Student: How does a small protein grip a surface crowded with charges? The site on this archaeal arsenate reductase (glutaredoxin) mixes arginines and lysines with aspartates and glutamines, all of which must give up water when covered.

Target: MATLYHNPRCSKSRQGLELCNDSKVKVEVVHYLKTNLTKSELEGIISRLDGCVSSLIRNGDDAFKQSQYSTLDLTDENNVLTILIKLPQVMQRPLLDDGKRVIIGRPPQDFNEILG

Starting 94-residue minibinder: QSELRRLYERLRRNKEKARRIFREYRERYGSPPSLNNLYIFKRNGELVNVVSRYELVDEYEKENPGVEVFEYDREDFEEVKGDEFVRFIRELMR

The predicted pose of the binder on its target:
């Protein structure tokens, strides 16, 4: 049982979904830009992330670069949380969460650590 | 990968239409759209609009029911023959 945080507009996210659908692992798909993630859900993602918290921010996205948050220290988990609450479109995606760890699907094949 | 290659091929085949759509954005908003977060709109597989501002995406979808939206960034374009697709997109933006 895993959760895919999915943006259907994003090509990498669609590739990650395809891998999930081709696997034997049951995956719940969350369209996080439609349903909005709670602070608690984002804290969970940050805490389980395999890697640096700064990797959750698409710092090349113009929405981030033009925001008041562009100068914040992205190694600070509180700053990342604030950004993702205010600008969820700049979250790196797709994400696969098995309840123990969150993997960024870039490349999408990294999901195979969860999917087998 | 194959999605991006197919997009590249379609834009090349319809270069003048694509150029017009990119120029209409520049004329309306004062700058070409950005490769960092390019939103491409299609109807029946055909390019109908581009934007690079997140707030314009929902506006366009509301006004154009049934349109499909695809988001691409520089990394996506670089997957197709290195910088060839990037150079082509920049040509459209001129």
């Amino acid at each position: 049982m895993a959760t895919l945080y999915h943006n259907p507009r994003c090509s990498k996210s669609r590739q990650g979904l395809e891998l999930c659908n081709d696997s034997k692992v049951k995956v719940e798909v969350v369209h996080y830009l439609k349903t909005n993630l709670t602070k608690s859900e984002l804290e969970g993602i940050i805490s389980r992330l395999d890697g640096c918290v700064s990797s959750l921010i698409r710092n090349g996205d113009d929405a981030f670069k033009q925001s008041q948050y562009s100068t914040l220290d992205l190694t600070d988990e509180n700053n990342v949380l604030t950004i993702l609450i205010k600008l969820p479109q700049v979250m790196q995606r797709p994400l696969l969460d098995d309840g123990k760890r969150v993997i960024i699907g870039r490349p999408p094949q990294d999901f195979n650590e969860i999917l087998g | 990968q194959s999605e991006l290659r197919r997009l590249y091929e379609r834009l090349r085949r319809n270069k003048e239409k694509a150029r017009r759509i990119f120029r209409e954005y520049r004329e309306r908003y004062g700058s070409p759209p950005s490769l960092n977060n390019l939103y491409i709109f299609k109807r029946n597989g055909e390019l109908v609009n581009v934007v690079s501002r997140y707030e314009l995406v929902d506006e366009y979808e509301k006004e154009n029911p049934g349109v499909e939206v695809f988001e691409y960034d520089r990394e996506d374009f670089e997957e197709v023959k290195g910088d060839e697709f990037v150079r082509f997109i920049r040509e459209l933006m001129r």

Tutor: It has to replace that water with suitable partners. The structures and outcomes here are all computed, with designs judged by a predicted interface score and not by measured affinity.

Student: The first trial is N44G, at a binder loop asparagine with no steady target contact. What happens?

Tutor: The score is essentially unchanged. Glycine makes no steady contact either, though the binder's Glu71 gains a salt bridge to the target's Arg58. The starting design stays.

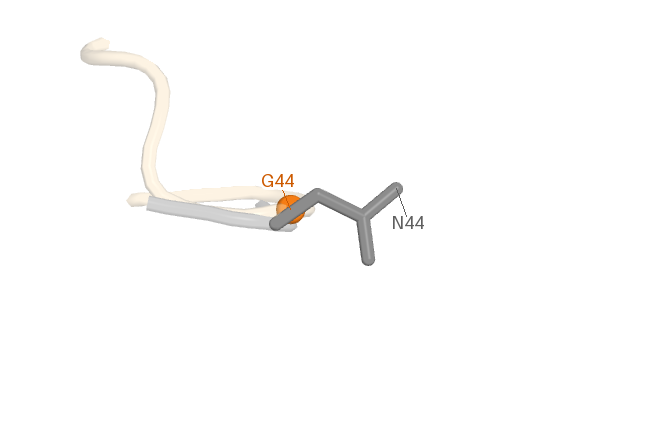
N44G, with no target residue near enough to draw; close-ups show old side chains in gray, new ones in orange and target residues in blue. Dashes in these pictures mark polar contacts in a single prediction; a bond that most other predictions lack is treated as absent in the text.

Student: The binder's Asp73, on the third strand, forms a salt bridge with the target's Arg58. What does D73Y do?

Tutor: That variant is inferior by the score. Tyrosine lies against the target's Arg58 and Arg93 and hydrogen-bonds to the latter, but this probably doesn't repay the loss of a negative charge among arginines.

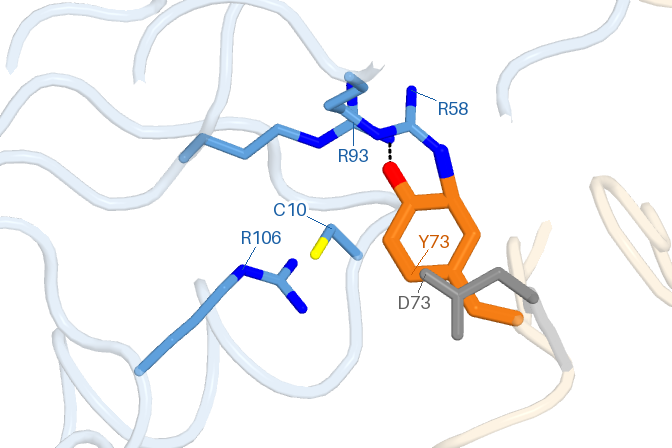
D73Y with the target's Cys10, Arg58, Arg93 and Arg106.

Student: And N36L, where the binder's loop asparagine rests against the target's Gly60?

Tutor: By the score it is far inferior. Leucine still touches Gly60, but the binder's Ser34 loses its hydrogen bond to the target's Asp62. A polar side chain may suit this spot, since leucine offers the exposed backbone no hydrogen-bonding partner.

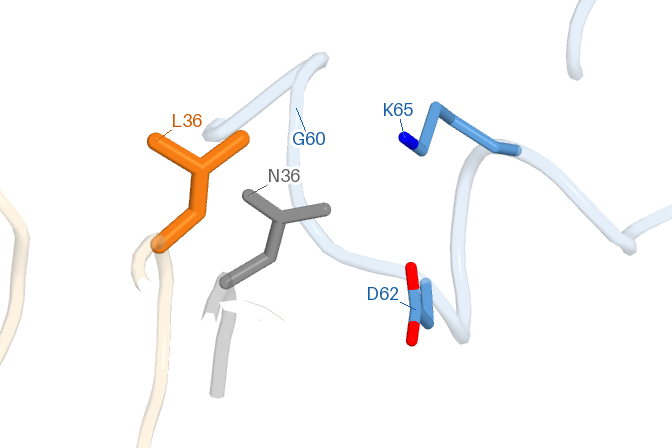
N36L with the target's Gly60, Asp62 and Lys65.

Student: Next come E71N and E75N together. The binder's Glu71 pairs backbones with the target's Arg9, leans on it, and forms a salt bridge with Arg93, though it sits near the like-charged Asp61. The binder's Glu75 bridges to the target's Arg106.

Tutor: The pair is far inferior, and the prediction no longer places the binder reliably. Removing acids that face arginines is a plausible cause, but I can't divide the blame between the mutations.

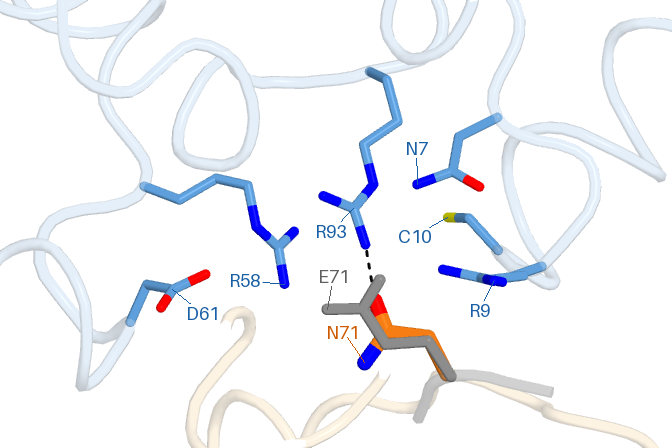
E71N with the target's Asn7, Arg9, Cys10, Arg58, Asp61 and Arg93.

Student: What about F70Y? That binder phenylalanine only grazes the target's Arg9 and Arg14.

Tutor: It scores about level with the best design so far. Tyrosine settles against Arg14, and the binder's Glu71 reaches the target's Arg58, yet neither brings a clear gain. Phe70 stays.

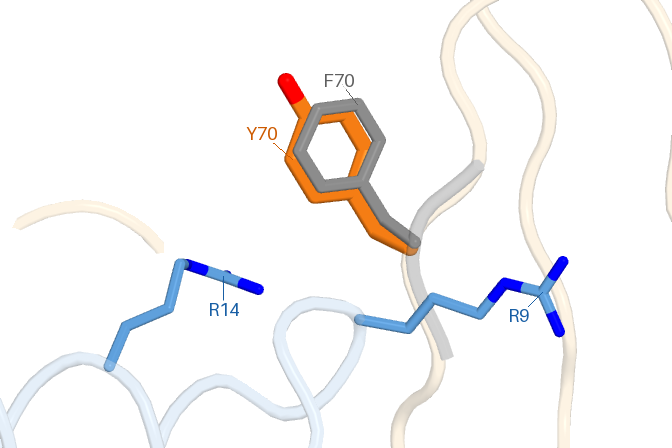
F70Y with the target's Arg9 and Arg14.

Student: Now L4R with E79D. The binder's Leu4 brushes the target's Ser11, and its Glu79 forms a salt bridge with the target's Lys12.

Tutor: This one is inferior. Neither new side chain holds a steady contact. Aspartate may be too short to reach Lys12, and arginine adds positive charge near a basic patch; either could be responsible.

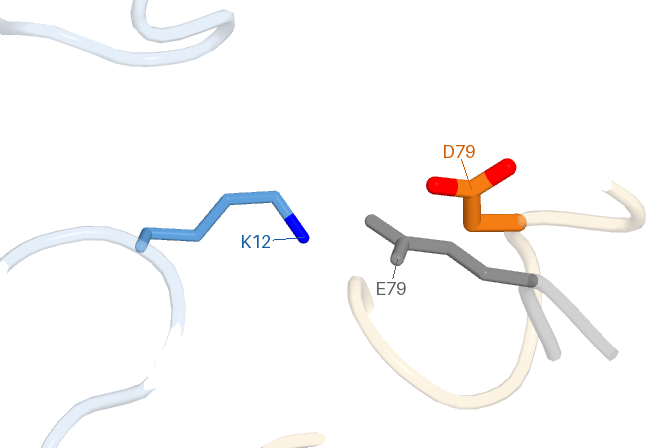
E79D with the target's Lys12.

Student: How does E71Y fare, replacing the binder glutamate that meets the target's Arg9 and Arg93?

Tutor: The score rates it far inferior. Tyrosine pairs backbones with the target's Arg9 and Ser11, touches Arg9, Cys10, Arg58 and Arg93, and hydrogen-bonds to Arg58. But the salt bridge is gone, and the binder's Ser34 and Asn37 lose their hold around the target's Asp61 and Asp62. Extra contact apparently can't replace the charge.

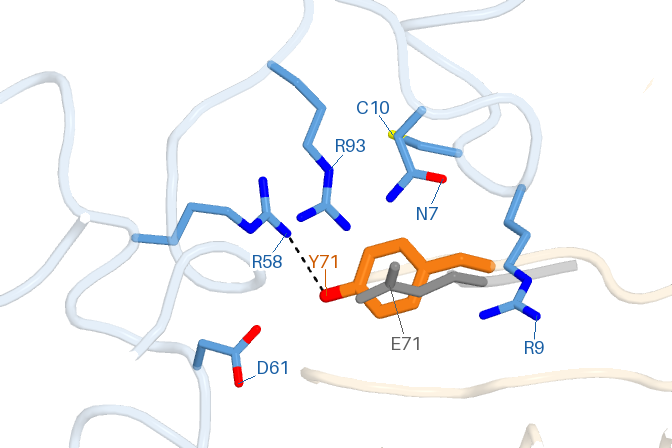
E71Y with the target's Asn7, Arg9, Cys10, Arg58, Asp61 and Arg93.

Student: Y54W and E61D both lie in the binder's third helix. Tyr54 sits against the target's Gln89, and Glu61 bridges to the target's Arg9. What results?

Tutor: There is no real change in the score. Tryptophan touches the target's Leu33 as well as Gln89, and aspartate keeps the bridge. Elsewhere the binder's Glu71 gains contacts while its Ser34 loses a hydrogen bond, so effects may cancel. Neither mutation is kept.

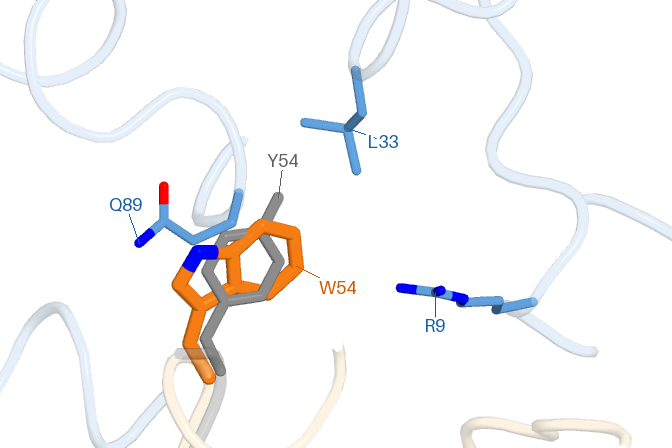
Y54W with the target's Arg9, Leu33 and Gln89.

Student: Then N37Y with D76G. The binder's Asn37 touches the target's Asp61 and hydrogen-bonds to the backbone of Asp62. The binder's Asp76 hydrogen-bonds to the target's Ser11 and bridges to Lys12.

Tutor: This variant is superior by the score and becomes the best design so far, with both mutations carried forward. Tyr37 spreads over the target's Arg58, Gly60 and Asp61 and hydrogen-bonds to Gln92, while Gly76 hardly reaches Lys12. The binder's Ser52 replaces Ser34 as hydrogen-bond partner of the target's Asp62, and the binder's Arg53 now meets Asp62 and Gln66. The binder's Glu71 also escapes the target's Asp61. The interface seems to resettle, so neither mutation alone can take the credit.

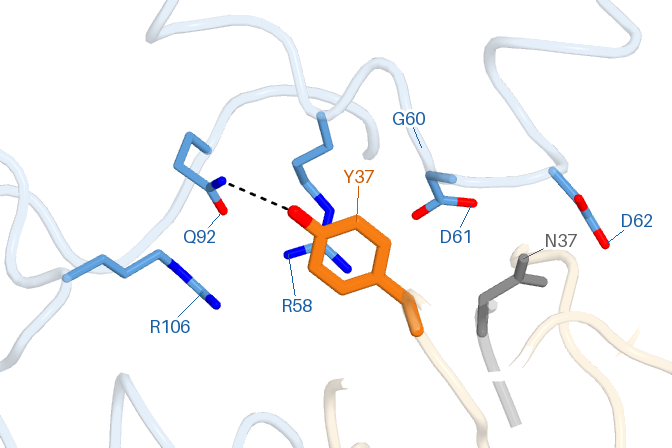
N37Y with the target's Arg58, Gly60, Asp61, Asp62, Gln92 and Arg106.

Student: The binder's Val69, on the third strand, rests on the target's Arg9. What does V69I do?

Tutor: The score finds it superior, so Ile69 joins the best design so far. It touches the same arginine, and its extra carbon probably covers the nonpolar stem of that side chain more fully.

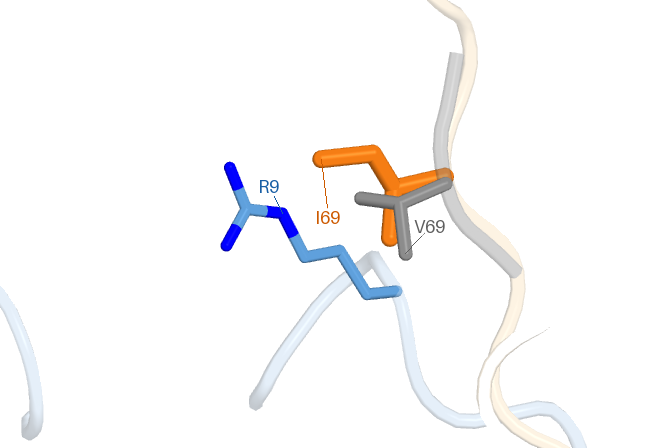
V69I with the target's Arg9.

Student: Now E71Q. In this design the binder's Glu71 makes backbone hydrogen bonds with the target's Arg9 and Ser11, touches Cys10, and forms salt bridges with Arg58 and Arg93.

Tutor: It is far inferior, and no trustworthy binding arrangement emerges. Glutamine has nearly the shape of glutamate without the charge. Together with the tyrosine result, that strongly suggests the carboxylate is what matters.

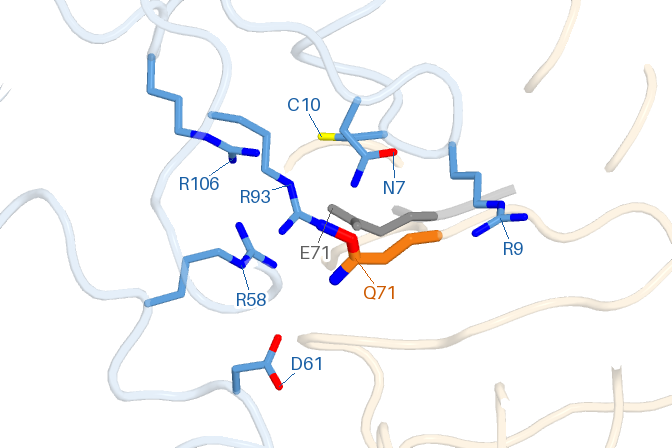
E71Q with the target's Asn7, Arg9, Cys10, Arg58, Asp61, Arg93 and Arg106.

Student: What if R53F accompanies E71Q? The binder's loop residue Arg53 lies against the target's Asp62 and hydrogen-bonds to Gln66, while Glu71 has the contacts I just described.

Tutor: Again the outcome is far inferior, with the binder's placement uncertain. E71Q does that alone, so we learn only that phenylalanine doesn't rescue it.

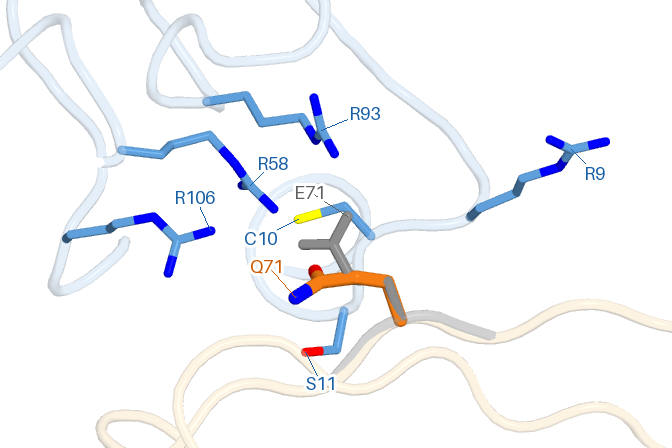
E71Q, overlaid on the earlier design's pose, with the target's Arg9, Cys10, Ser11, Arg58, Arg93 and Arg106.

Student: And R53F with V57A? Besides Arg53's contacts with the target's Asp62 and Gln66, that involves the binder's Val57, which just skims the target's Arg9.

Tutor: By the score, far inferior. Phenylalanine lies on the target's Asp62, Ala63 and Gln66 without the hydrogen bond, and alanine has no steady contact. A nonpolar ring may suit that polar patch poorly, though V57A could contribute.

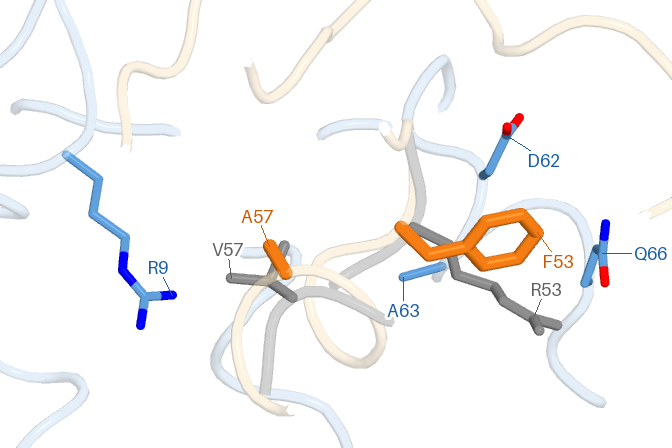
R53F and V57A with the target's Arg9, Asp62, Ala63 and Gln66.

Student: Next is Y54Q with E71Q, changing the binder tyrosine on the target's Gln89 and the glutamate between its Arg58 and Arg93.

Tutor: This pair also comes out far inferior, with no dependable model of the complex. Losing Glu71's charge would be enough, so the effect of Y54Q is hidden.

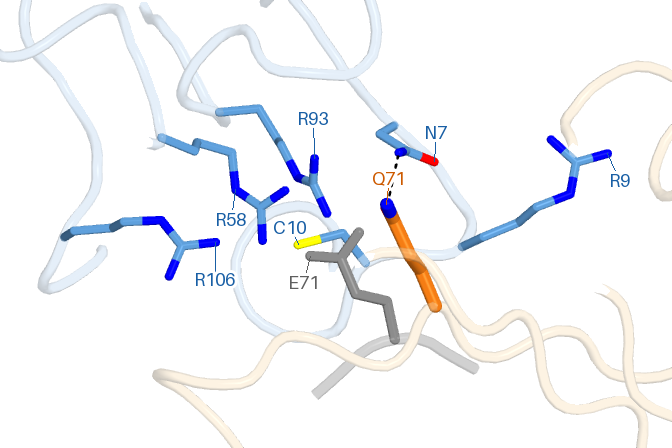
E71Q with the target's Asn7, Arg9, Cys10, Arg58, Arg93 and Arg106.

Student: What about R53F alone, at the binder arginine that meets the target's Asp62 and Gln66?

Tutor: It is far inferior to the best design so far, and the binder finds no convincing position. That isolates Arg53 as important in this design, probably because it offers positive charge beside an aspartate and a hydrogen bond to a glutamine.

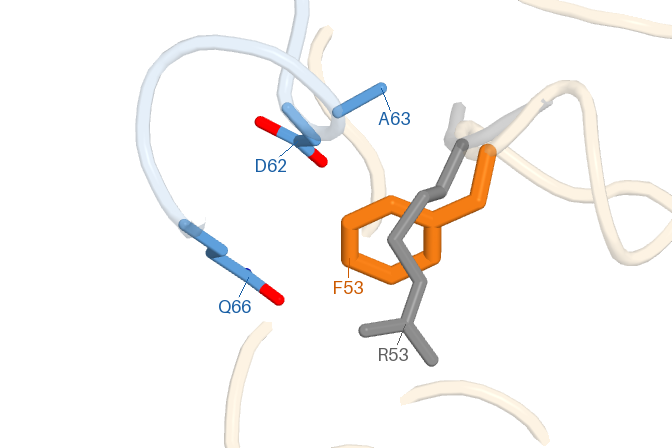
R53F with the target's Asp62, Ala63 and Gln66.

Student: The binder's Asn49, on the second strand, has no steady contact with the target. How does N49A do?

Tutor: The score marks it far inferior, and the docking becomes unreliable. Interface contacts don't explain this. Asn49 might support the binder's own shape, but that is a guess.

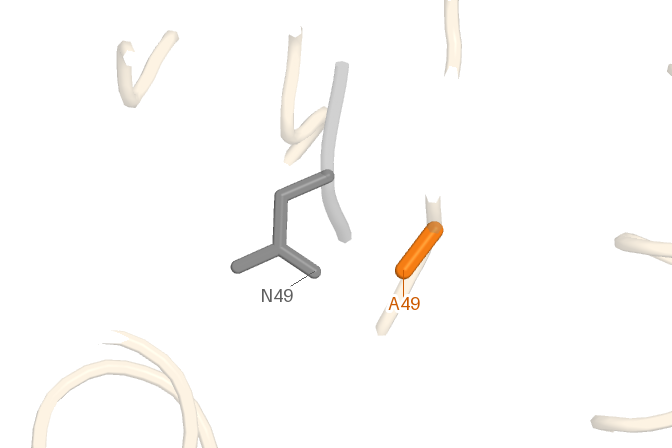
N49A, with no target residue near enough to draw.

Student: Now Y37N with R53F. The binder's Tyr37 covers the target's Arg58, Gly60 and Asp61 and hydrogen-bonds to Gln92, and Arg53 meets Asp62 and Gln66 as before.

Tutor: That is inferior, though less severely than R53F alone. Asn37 hydrogen-bonds to the target's Asp61 and the backbone of Asp62, and Phe53 touches Asp62 and Gln66. The binder's Glu71 is near Asp61 again, and its Asp73 swaps the target's Lys12 for Arg58. This partly resembles the starting arrangement, which perhaps depends less on Arg53.

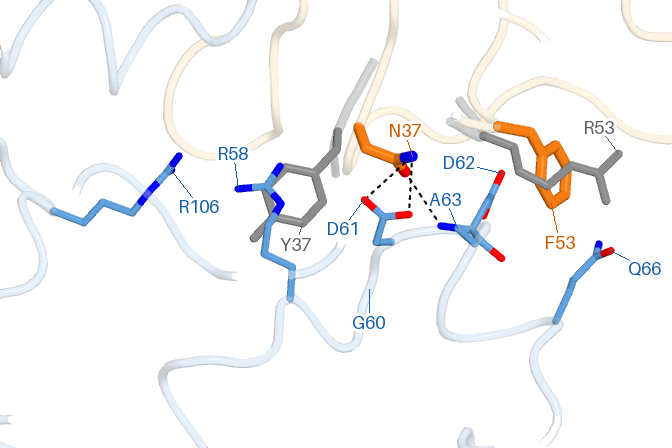
Y37N and R53F with the target's Arg58, Gly60, Asp61, Asp62, Ala63, Gln66 and Arg106.

Student: And Y54Q by itself, replacing the binder tyrosine that rests on the target's Gln89?

Tutor: It is inferior by the score. Glutamine hydrogen-bonds to the target's Asp61 instead, while the binder's Tyr37 and Ser52 lose their hydrogen bonds to the target's Gln92 and Asp62. Since tryptophan was tolerated alongside E61D, a broad ring may help seat this region.

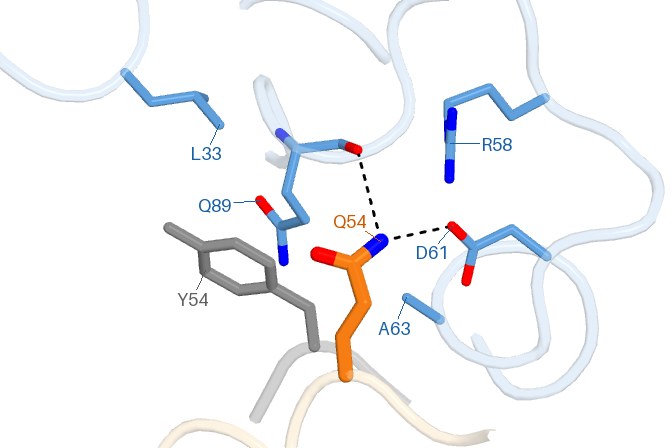
Y54Q with the target's Leu33, Arg58, Asp61, Ala63 and Gln89.

Student: Which design is best overall?

Tutor: The one carrying N37Y, V69I and D76G. It is far superior to the start by the score, and its interface is predicted with confidence.

Final sequence: QSELRRLYERLRRNKEKARRIFREYRERYGSPPSLNYLYIFKRNGELVNVVSRYELVDEYEKENPGVEIFEYDREGFEEVKGDEFVRFIRELMR

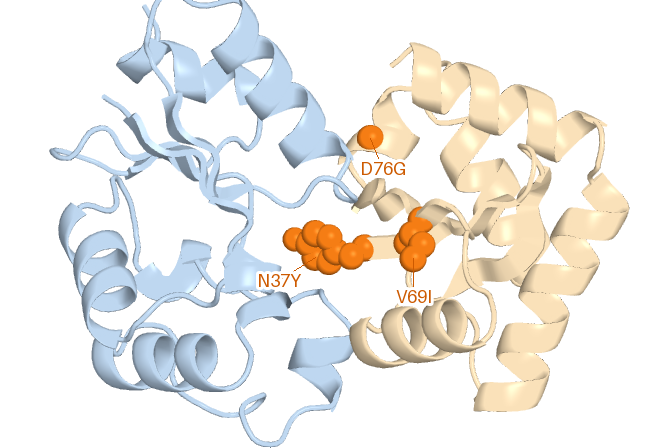
The final complex, with the target in pale blue, the binder in pale orange and side chains that differ from the start as orange spheres.

Student: So what does this target want from a binder?

Tutor: The predictions favor, above all, a glutamate at binder position 71, meeting the target's Arg58 and Arg93 while its backbone pairs with Arg9 and Ser11. They favor an acid at 73 too, which ends up bridging to the target's Lys12 and Arg106. The binder's Glu3 and Glu61 add bridges to the target's Arg14 and Arg9, and isoleucine at 69 covers Arg9.

Around the target's Gly60 to Gln66, they favor the binder's polar Asn36 and Arg53, supported by Ser52 and by Tyr37, whose gain came jointly with Gly76. An aromatic ring at 54 suits the target's Gln89. They argue against neutralizing 71 or 73, putting nonpolar side chains at 36 or 53, and trimming the binder's Asn49 to alanine, even though it makes no steady contact with the target.